# Nanobody side chains against a CinA domain

The target was a CinA C-terminal domain-containing protein from Bacteroidales.

Target sequence: MNSDILHPLCQAIQERMLSRGLTLSTAESCTGGGMAAALTSVDGSSGYFQGGLVAYQNELKERFLGVSEADILRYDVVSRPVAEQMVRGACALFHTHCAIASTGYTGQGNGPIPQGTVWIAWGTGTEVHSVCLRGNEGREANAARAVAAALRHFKLWLEEKDSQCVMP

Starting nanobody, numbered sequentially along the chain: QVQLVESGGALVQPGGSLRLSCAASGFKSTGIIIRWYRQAPGKEREWVAGMYTKKKFISYEDSVKGRFTISRDDARNTVYLQMNSLKPEDTAVYYCNVEGDRSYWGQGTQVTVSS

Co-folded model of the target and the binder:
Amino acid sequence: MNSDILHPLCQAIQERMLSRGLTLSTAESCTGGGMAAALTSVDGSSGYFQGGLVAYQNELKERFLGVSEADILRYDVVSRPVAEQMVRGACALFHTHCAIASTGYTGQGNGPIPQGTVWIAWGTGTEVHSVCLRGNEGREANAARAVAAALRHFKLWLEEKDSQCVMP
Amino acid sequence: QVQLVESGGALVQPGGSLRLSCAASGFKSTGIIIRWYRQAPGKEREWVAGMYTKKKFISYEDSVKGRFTISRDDARNTVYLQMNSLKPEDTAVYYCNVEGDRSYWGQGTQVTVSS
Repeated sequence: MNSDILHPLCQAIQERMLSRGLTLSTAESCTGGGMAAALTSVDGSSGYFQGGLVAYQNELKERFLGVSEADILRYDVVSRPVAEQMVRGACALFHTHCAIASTGYTGQGNGPIPQGTVWIAWGTGTEVHSVCLRGNEGREANAARAVAAALRHFKLWLEEKDSQCVMP
Repeated sequence: QVQLVESGGALVQPGGSLRLSCAASGFKSTGIIIRWYRQAPGKEREWVAGMYTKKKFISYEDSVKGRFTISRDDARNTVYLQMNSLKPEDTAVYYCNVEGDRSYWGQGTQVTVSS
């Protein structure tokens, strides 16, 4: 994990979350807890970060986050619908305003979905955004890229919401 | 060495039936998720049906519901797709996919529905 890249992102997230009294959770699969580790590496993170789930198996996504079994069968576990449900599920499970989620194939692909494909998602229980990361740099690099991208997208989303003054 | 081999594809008239098989060899453990996909000429590969092996949860693409049935024979380590009331739009190469410790794919079997 490259803390030099992640630490400034997490500091910026923390400052905004604390100043607005907002709370955050994570729902991770292929990133293995890397988002939570990065967020909690900044002193004071307990003020906004409630917790995270590493839902590494499909059953845990279904059981704890309410991810649809039918959607996993239809779209694969590495898909936009699953990633977005993981955000909503984390918000509900941890009672947080926001969540960040990841699901992907960092080590081995699945047929039409090549290695390195990772869906990341962020938002609230009612507003969820997602992006698909593509390309394969190897298992460790694929996971590290996903952590950095997820945190960057979340930070930018928070900054956009500040300018609009619409966050609950 | 792990292999999946689809069979049972054929030319059939509209309204007919076929049963596709996907035989697994070299596996020591049962897959967790089993899926069938199909790919028509010039089209993207599309999901047809899927099943969780231990929960016995099954789901189908809307256009095949009531006509296709996915099933499994553990003793033979084989997955089936029973296809009834076949239509010309069901013409495609059909692929089986088994997700276990890794994801495995067969080479496909051709189904052609034509008068």

All structures and outcomes here were predicted computationally rather than measured.

## CDR3 and its neighbors

The first mutant changed binder Glu99 to Gln, in CDR3, and ranked higher. Glutamate had sat near the target's like-charged Asp76, whereas neutral glutamine hydrogen-bonded to target Tyr105, probably trading repulsion for attraction. Binder Arg102 also gained a hydrogen bond to target Gln108. This mutant became the parent, the best design so far, on which further changes were made.

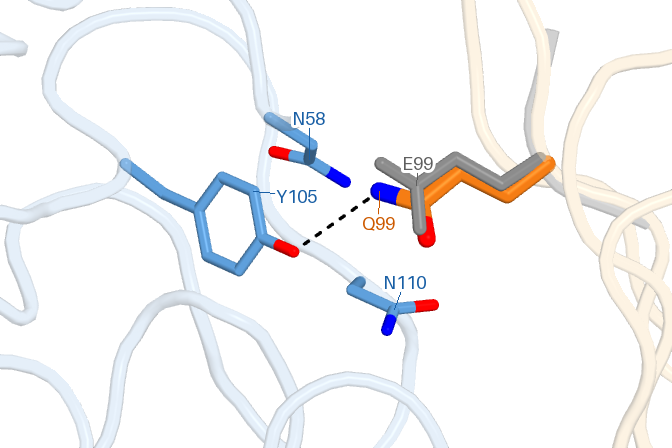
Glu99 to Gln near Asn58, Tyr105 and Asn110, with the old side chain gray, the new one orange and target residues blue. Throughout, dashed lines are the polar contacts of just the one model drawn; only those that persist from model to model count as bonds in the text.

Combining Ile33 to Val (CDR1), Ser59 to Thr (CDR2) and Ser103 to Thr (CDR3) had a strongly negative predicted effect. In the parent, Ile33 had rested on target Leu73, Ser59 had grazed Ala70 and Leu73, and Ser103 had hydrogen-bonded to Asn110. The mutant could not be placed reliably, so no single change could be blamed.

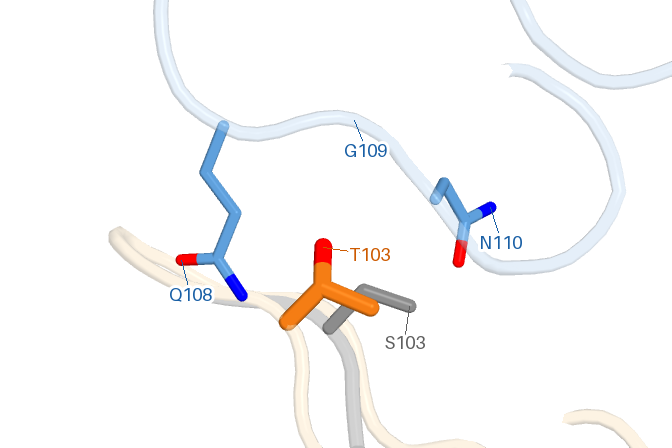
Ser103 to Thr beside target Gln108, Gly109 and Asn110.

A mutant carrying Ser59 to Tyr, Gln99 to Leu and Arg102 to Tyr ranked far lower. Leucine could not reproduce glutamine's hydrogen bond to target Tyr105, and tyrosine displaced the arginine bonded to Gln108. With no dependable binding mode, the cause stayed open.

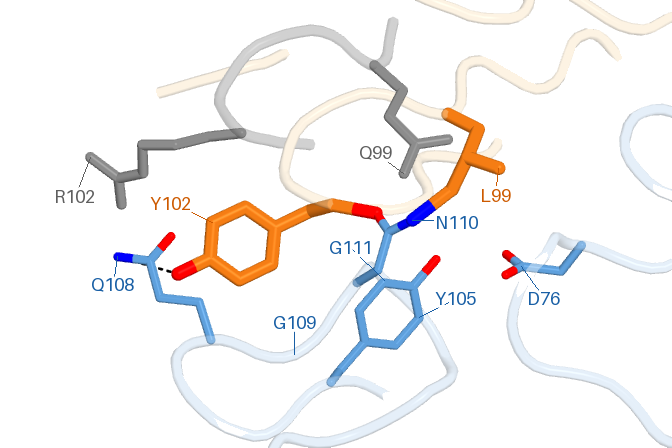
Gln99 to Leu and Arg102 to Tyr near target Asp76, Tyr105, Gln108 and Asn110.

Tyr52 to Arg and Phe57 to Tyr, both in CDR2, together with Gln99 to Lys, also ranked far below the parent. Both original rings had lain against target Glu69 and Leu73. Extra positive charge might seem suited to this acidic neighborhood, but the combination yielded no credible complex.

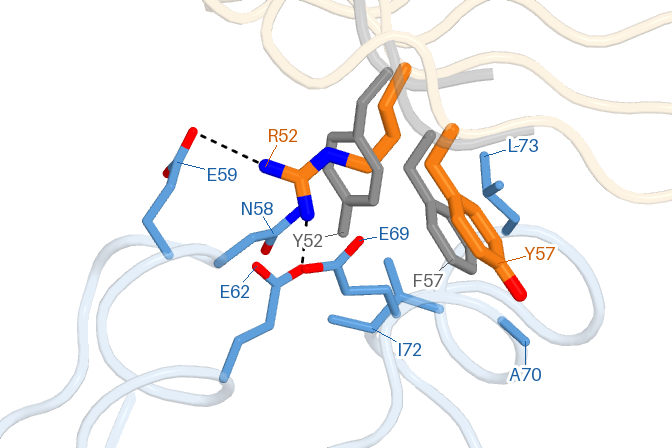
Tyr52 to Arg and Phe57 to Tyr around target Glu69, Ala70, Ile72 and Leu73.

On its own, Arg102 to Leu was neutral in the prediction. Leucine kept touching target Gln108 without the hydrogen bond, and binder Asn97 lost its bond to Asn110. Arginine's charge appeared dispensable, but the parent was kept.

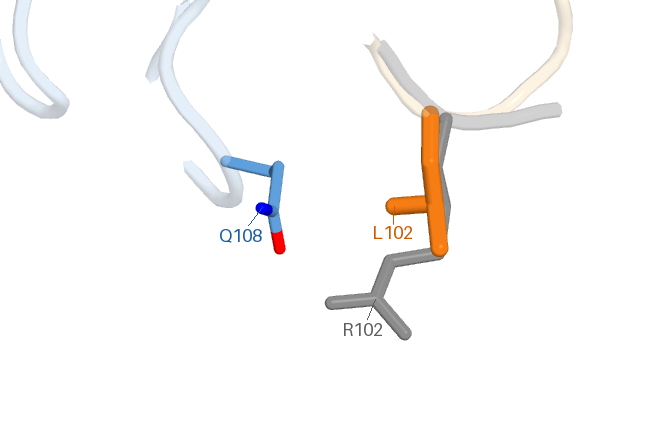
Arg102 to Leu beside target Gln108.

## CDR2 and CDR1 at the target helices

Tyr52 to Phe, Lys55 to Ser and Arg102 to Leu together had a positive predicted effect, giving a new parent. Phe52 kept target Glu69 and Leu73 and added hydrophobic Ile72. Ser55 hydrogen-bonded to Glu69, replacing lysine's salt bridges to Glu62 and Glu69, while Leu102 stayed against Gln108. Binder Ile33 switched from Leu73 to Asn58, and Lys54 met target Glu59. Since Leu102 alone had been neutral, the CDR2 pair probably mattered, though their contributions were not separated.

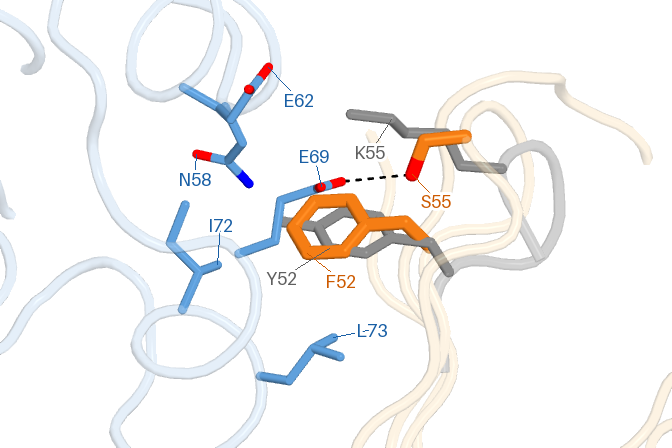
Tyr52 to Phe and Lys55 to Ser near target Glu62, Glu69, Ile72 and Leu73.

With Phe52 to Thr, the design ranked lower. Threonine hydrogen-bonded to target Glu69 but no longer covered Ile72 or Leu73, and binder Ile33 lost Asn58. The polar bond apparently did not repay the lost hydrophobic contact.

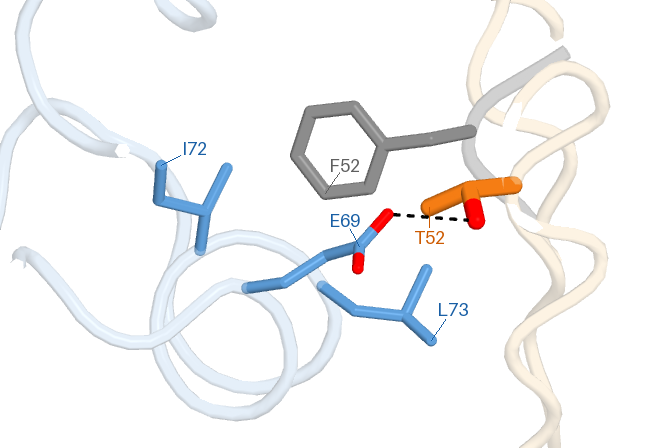
Phe52 to Thr facing target Glu69, Ile72 and Leu73.

For Phe52 to His, the predicted effect was strongly negative. The smaller, polar ring only skimmed target Glu69 and Leu73. Binder Ile33, Lys54 and framework Trp105 also stopped nestling against Asn58, Glu59 and Asn110, respectively. Histidine may have offered neither phenylalanine's hydrophobic cover nor threonine's compensating bond.

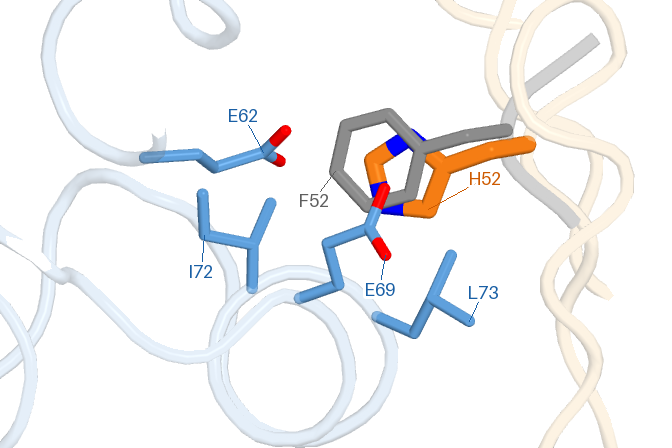
Phe52 to His near target Glu62, Glu69, Ile72 and Leu73.

Pairing Ile33 to Thr with Phe52 to His likewise ranked far lower. Thr33 gave up target Asn58 for a faint touch on Leu73, and His52 again made only marginal contact. Histidine alone had already caused a large drop, so threonine's own effect remained unclear.

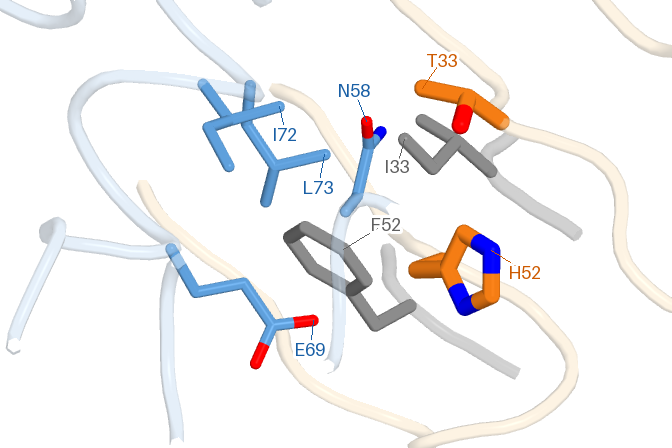
Phe52 to His and Ile33 to Thr near target Asn58, Glu69, Ile72 and Leu73.

Gly31 to Asn, in CDR1, left the ranking essentially unchanged and was not kept. Glycine had made no consistent contact, and asparagine merely brushed target Glu59. Binder Ile33 and Trp105 lost their close fit to Asn58 and Asn110, suggesting that those contacts were not decisive.

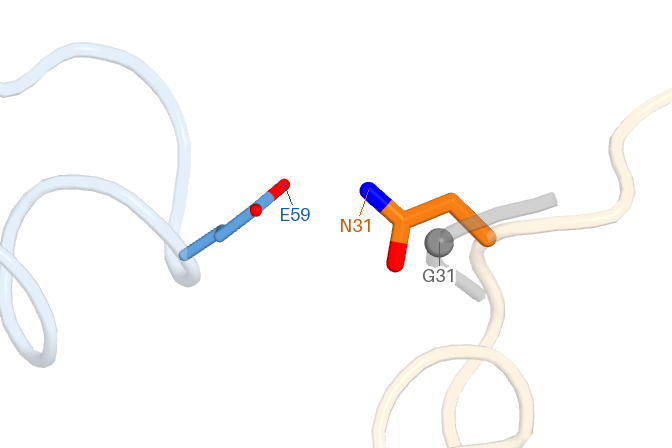
Gly31 to Asn near target Glu59.

## CDR3 and the target strand

Shortening Gln99 to Asn had a large negative predicted effect. The amide, one methylene shorter, lost target Tyr105 and only grazed Asn110. Binder Arg35 gained a salt bridge to Asp76, but Asn97 lost its bond to Asn110, and Ile33 and Lys54 lost their contacts too. Reach evidently mattered here as well as chemistry.

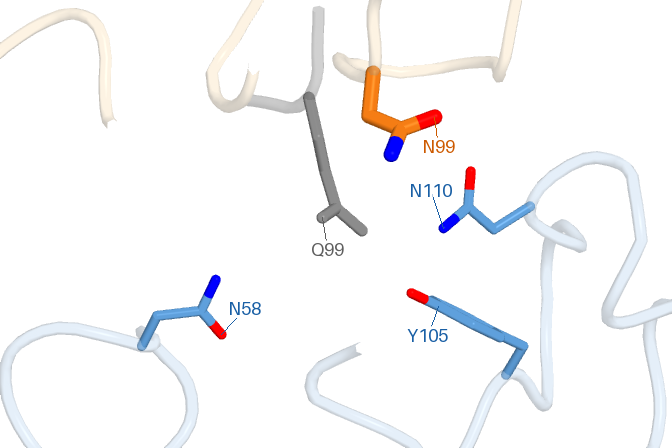
Gln99 to Asn near target Asn58, Tyr105 and Asn110.

## Around target Ile72 and Leu73

Gly50 to Val, in CDR2, ranked far lower. Glycine had sat at the edge of contact with target Leu73, and the mutant had no trustworthy placement. A branched side chain may have crowded that spot or disturbed the nanobody itself.

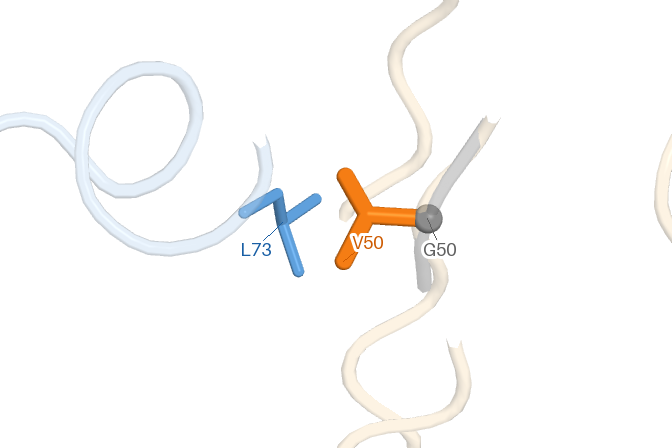
Gly50 to Val near target Leu73, with the mutant overlaid on the parent's pose.

The predicted effect of Phe52 to Trp, Ser55 to Leu and Phe57 to Lys was negative. Tryptophan spread toward target Asn58 and Glu59, keeping Glu69 and Ile72 but losing Leu73. Leu55 could not hydrogen-bond to Glu69, and Lys57 kept Glu69 while losing Ala70 and Leu73. Uncovering Leu73 was a plausible cost, though no change was isolated.

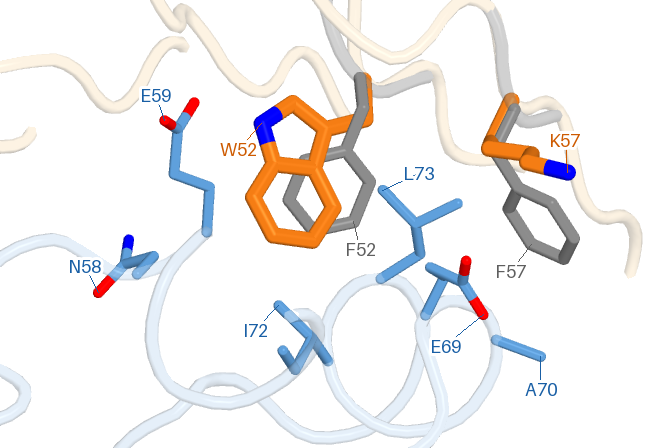
Phe52 to Trp and Phe57 to Lys near target Asn58, Glu59, Glu69, Ala70, Ile72 and Leu73.

Changing Ile33 to His dropped the design far down the ranking. Isoleucine had leaned on target Asn58, whereas the mutant gave no convincing complex. A flat, polar ring may have fitted poorly in this aliphatic position.

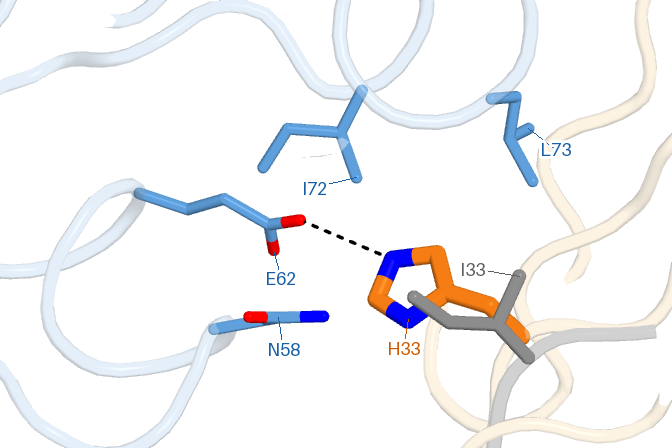
Ile33 to His near target Asn58, Glu62, Ile72 and Leu73.

Phe52 to Met with Lys54 to Ser ranked higher and became the parent. Methionine covered target Glu69, Ile72 and Leu73 just as phenylalanine had, while serine retained only a trace of lysine's contact with Glu59. A flexible hydrophobic chain may have fitted better, but the contacts did not explain the gain or show which change produced it.

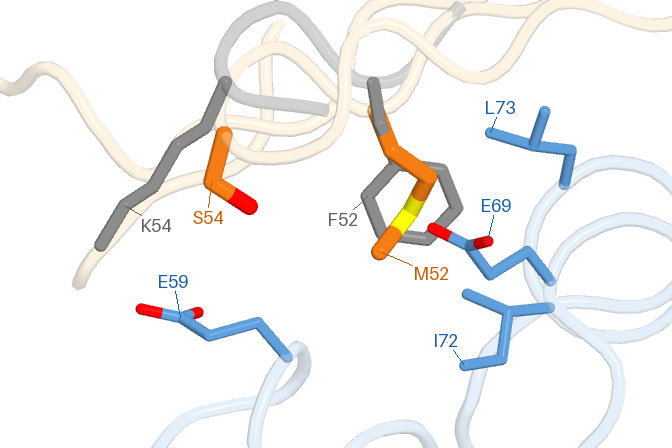
Phe52 to Met and Lys54 to Ser near target Glu59, Glu69, Ile72 and Leu73.

Arg35 to Pro (CDR1) with Ser103 to Gly had a strongly negative predicted effect. Arg35 had hydrogen-bonded to the backbone of target Ile72 and Leu73, and Ser103 to Asn110 and, through a backbone bond, Gln108. Both changes removed side-chain bonding groups, and proline may also have distorted the binder's backbone. No reliable placement emerged.

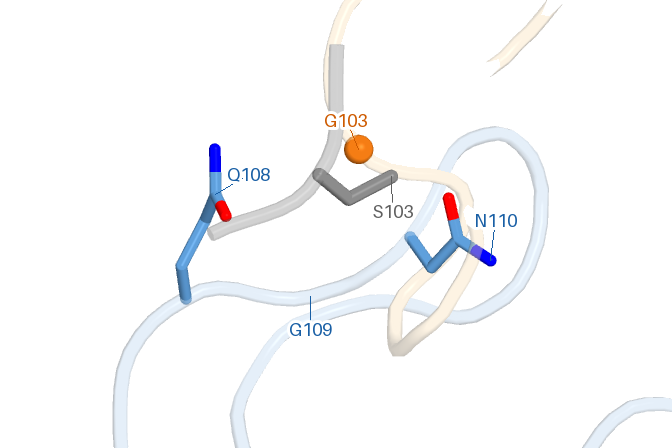
Ser103 to Gly near target Gln108, Gly109 and Asn110, with the mutant overlaid on the parent's pose.

Ile33 to Val, this time alone, ranked lower. With one carbon fewer, valine only just reached target Asn58 and Leu73, and binder Trp105 lost its close fit to Asn110. The Gly31 mutant had tolerated similar losses, so isoleucine's bulk may have mattered beyond the Asn58 contact.

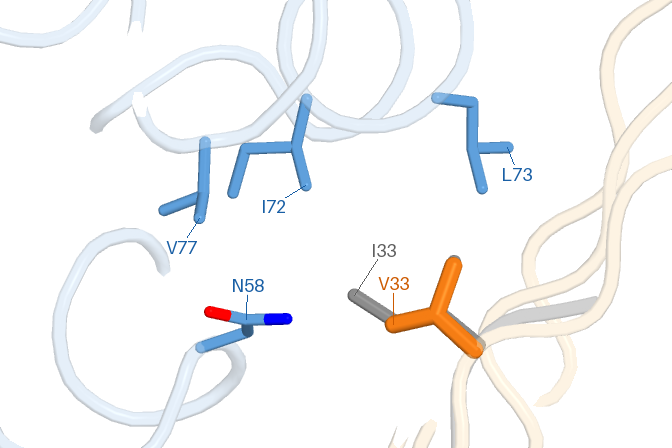
Ile33 to Val near target Asn58, Ile72, Leu73 and Val77.

## What the predictions favored

The best design carried Met52, Ser54, Ser55, Gln99 and Leu102. It ranked far higher than the start, with a confidently predicted interface.

Final sequence: QVQLVESGGALVQPGGSLRLSCAASGFKSTGIIIRWYRQAPGKEREWVAGMMTSSKFISYEDSVKGRFTISRDDARNTVYLQMNSLKPEDTAVYYCNVQGDLSYWGQGTQVTVSS

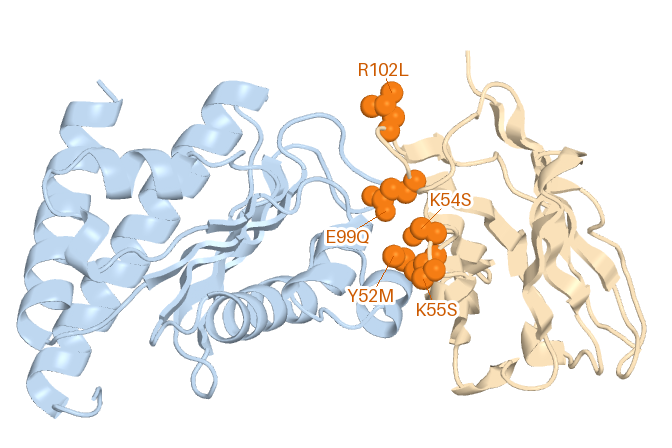
The final complex, with the target pale blue, the binder pale orange and side chains differing from the start as orange spheres.

At the target helices, the predictions favored hydrophobic cover over Ile72 and Leu73 from Met or Phe at binder position 52. Binder Phe57 and framework Trp47 also lay against Leu73, Arg35 bonded to the target backbone, and Ser55 bonded to Glu69, although none was tested alone. Isoleucine was preferred at position 33.

Across the interface, they favored a neutral amide at binder position 99 long enough to reach target Tyr105. Binder Asn97, Ser103 and Trp105 supplied hydrogen bonds to target Asn110, while position 102 accepted Leu or Arg against Gln108.

The predictions argued against an acid near target Asp76, a shorter amide at binder position 99, Thr or His at 52, Val or His at 33, and Val in place of Gly50.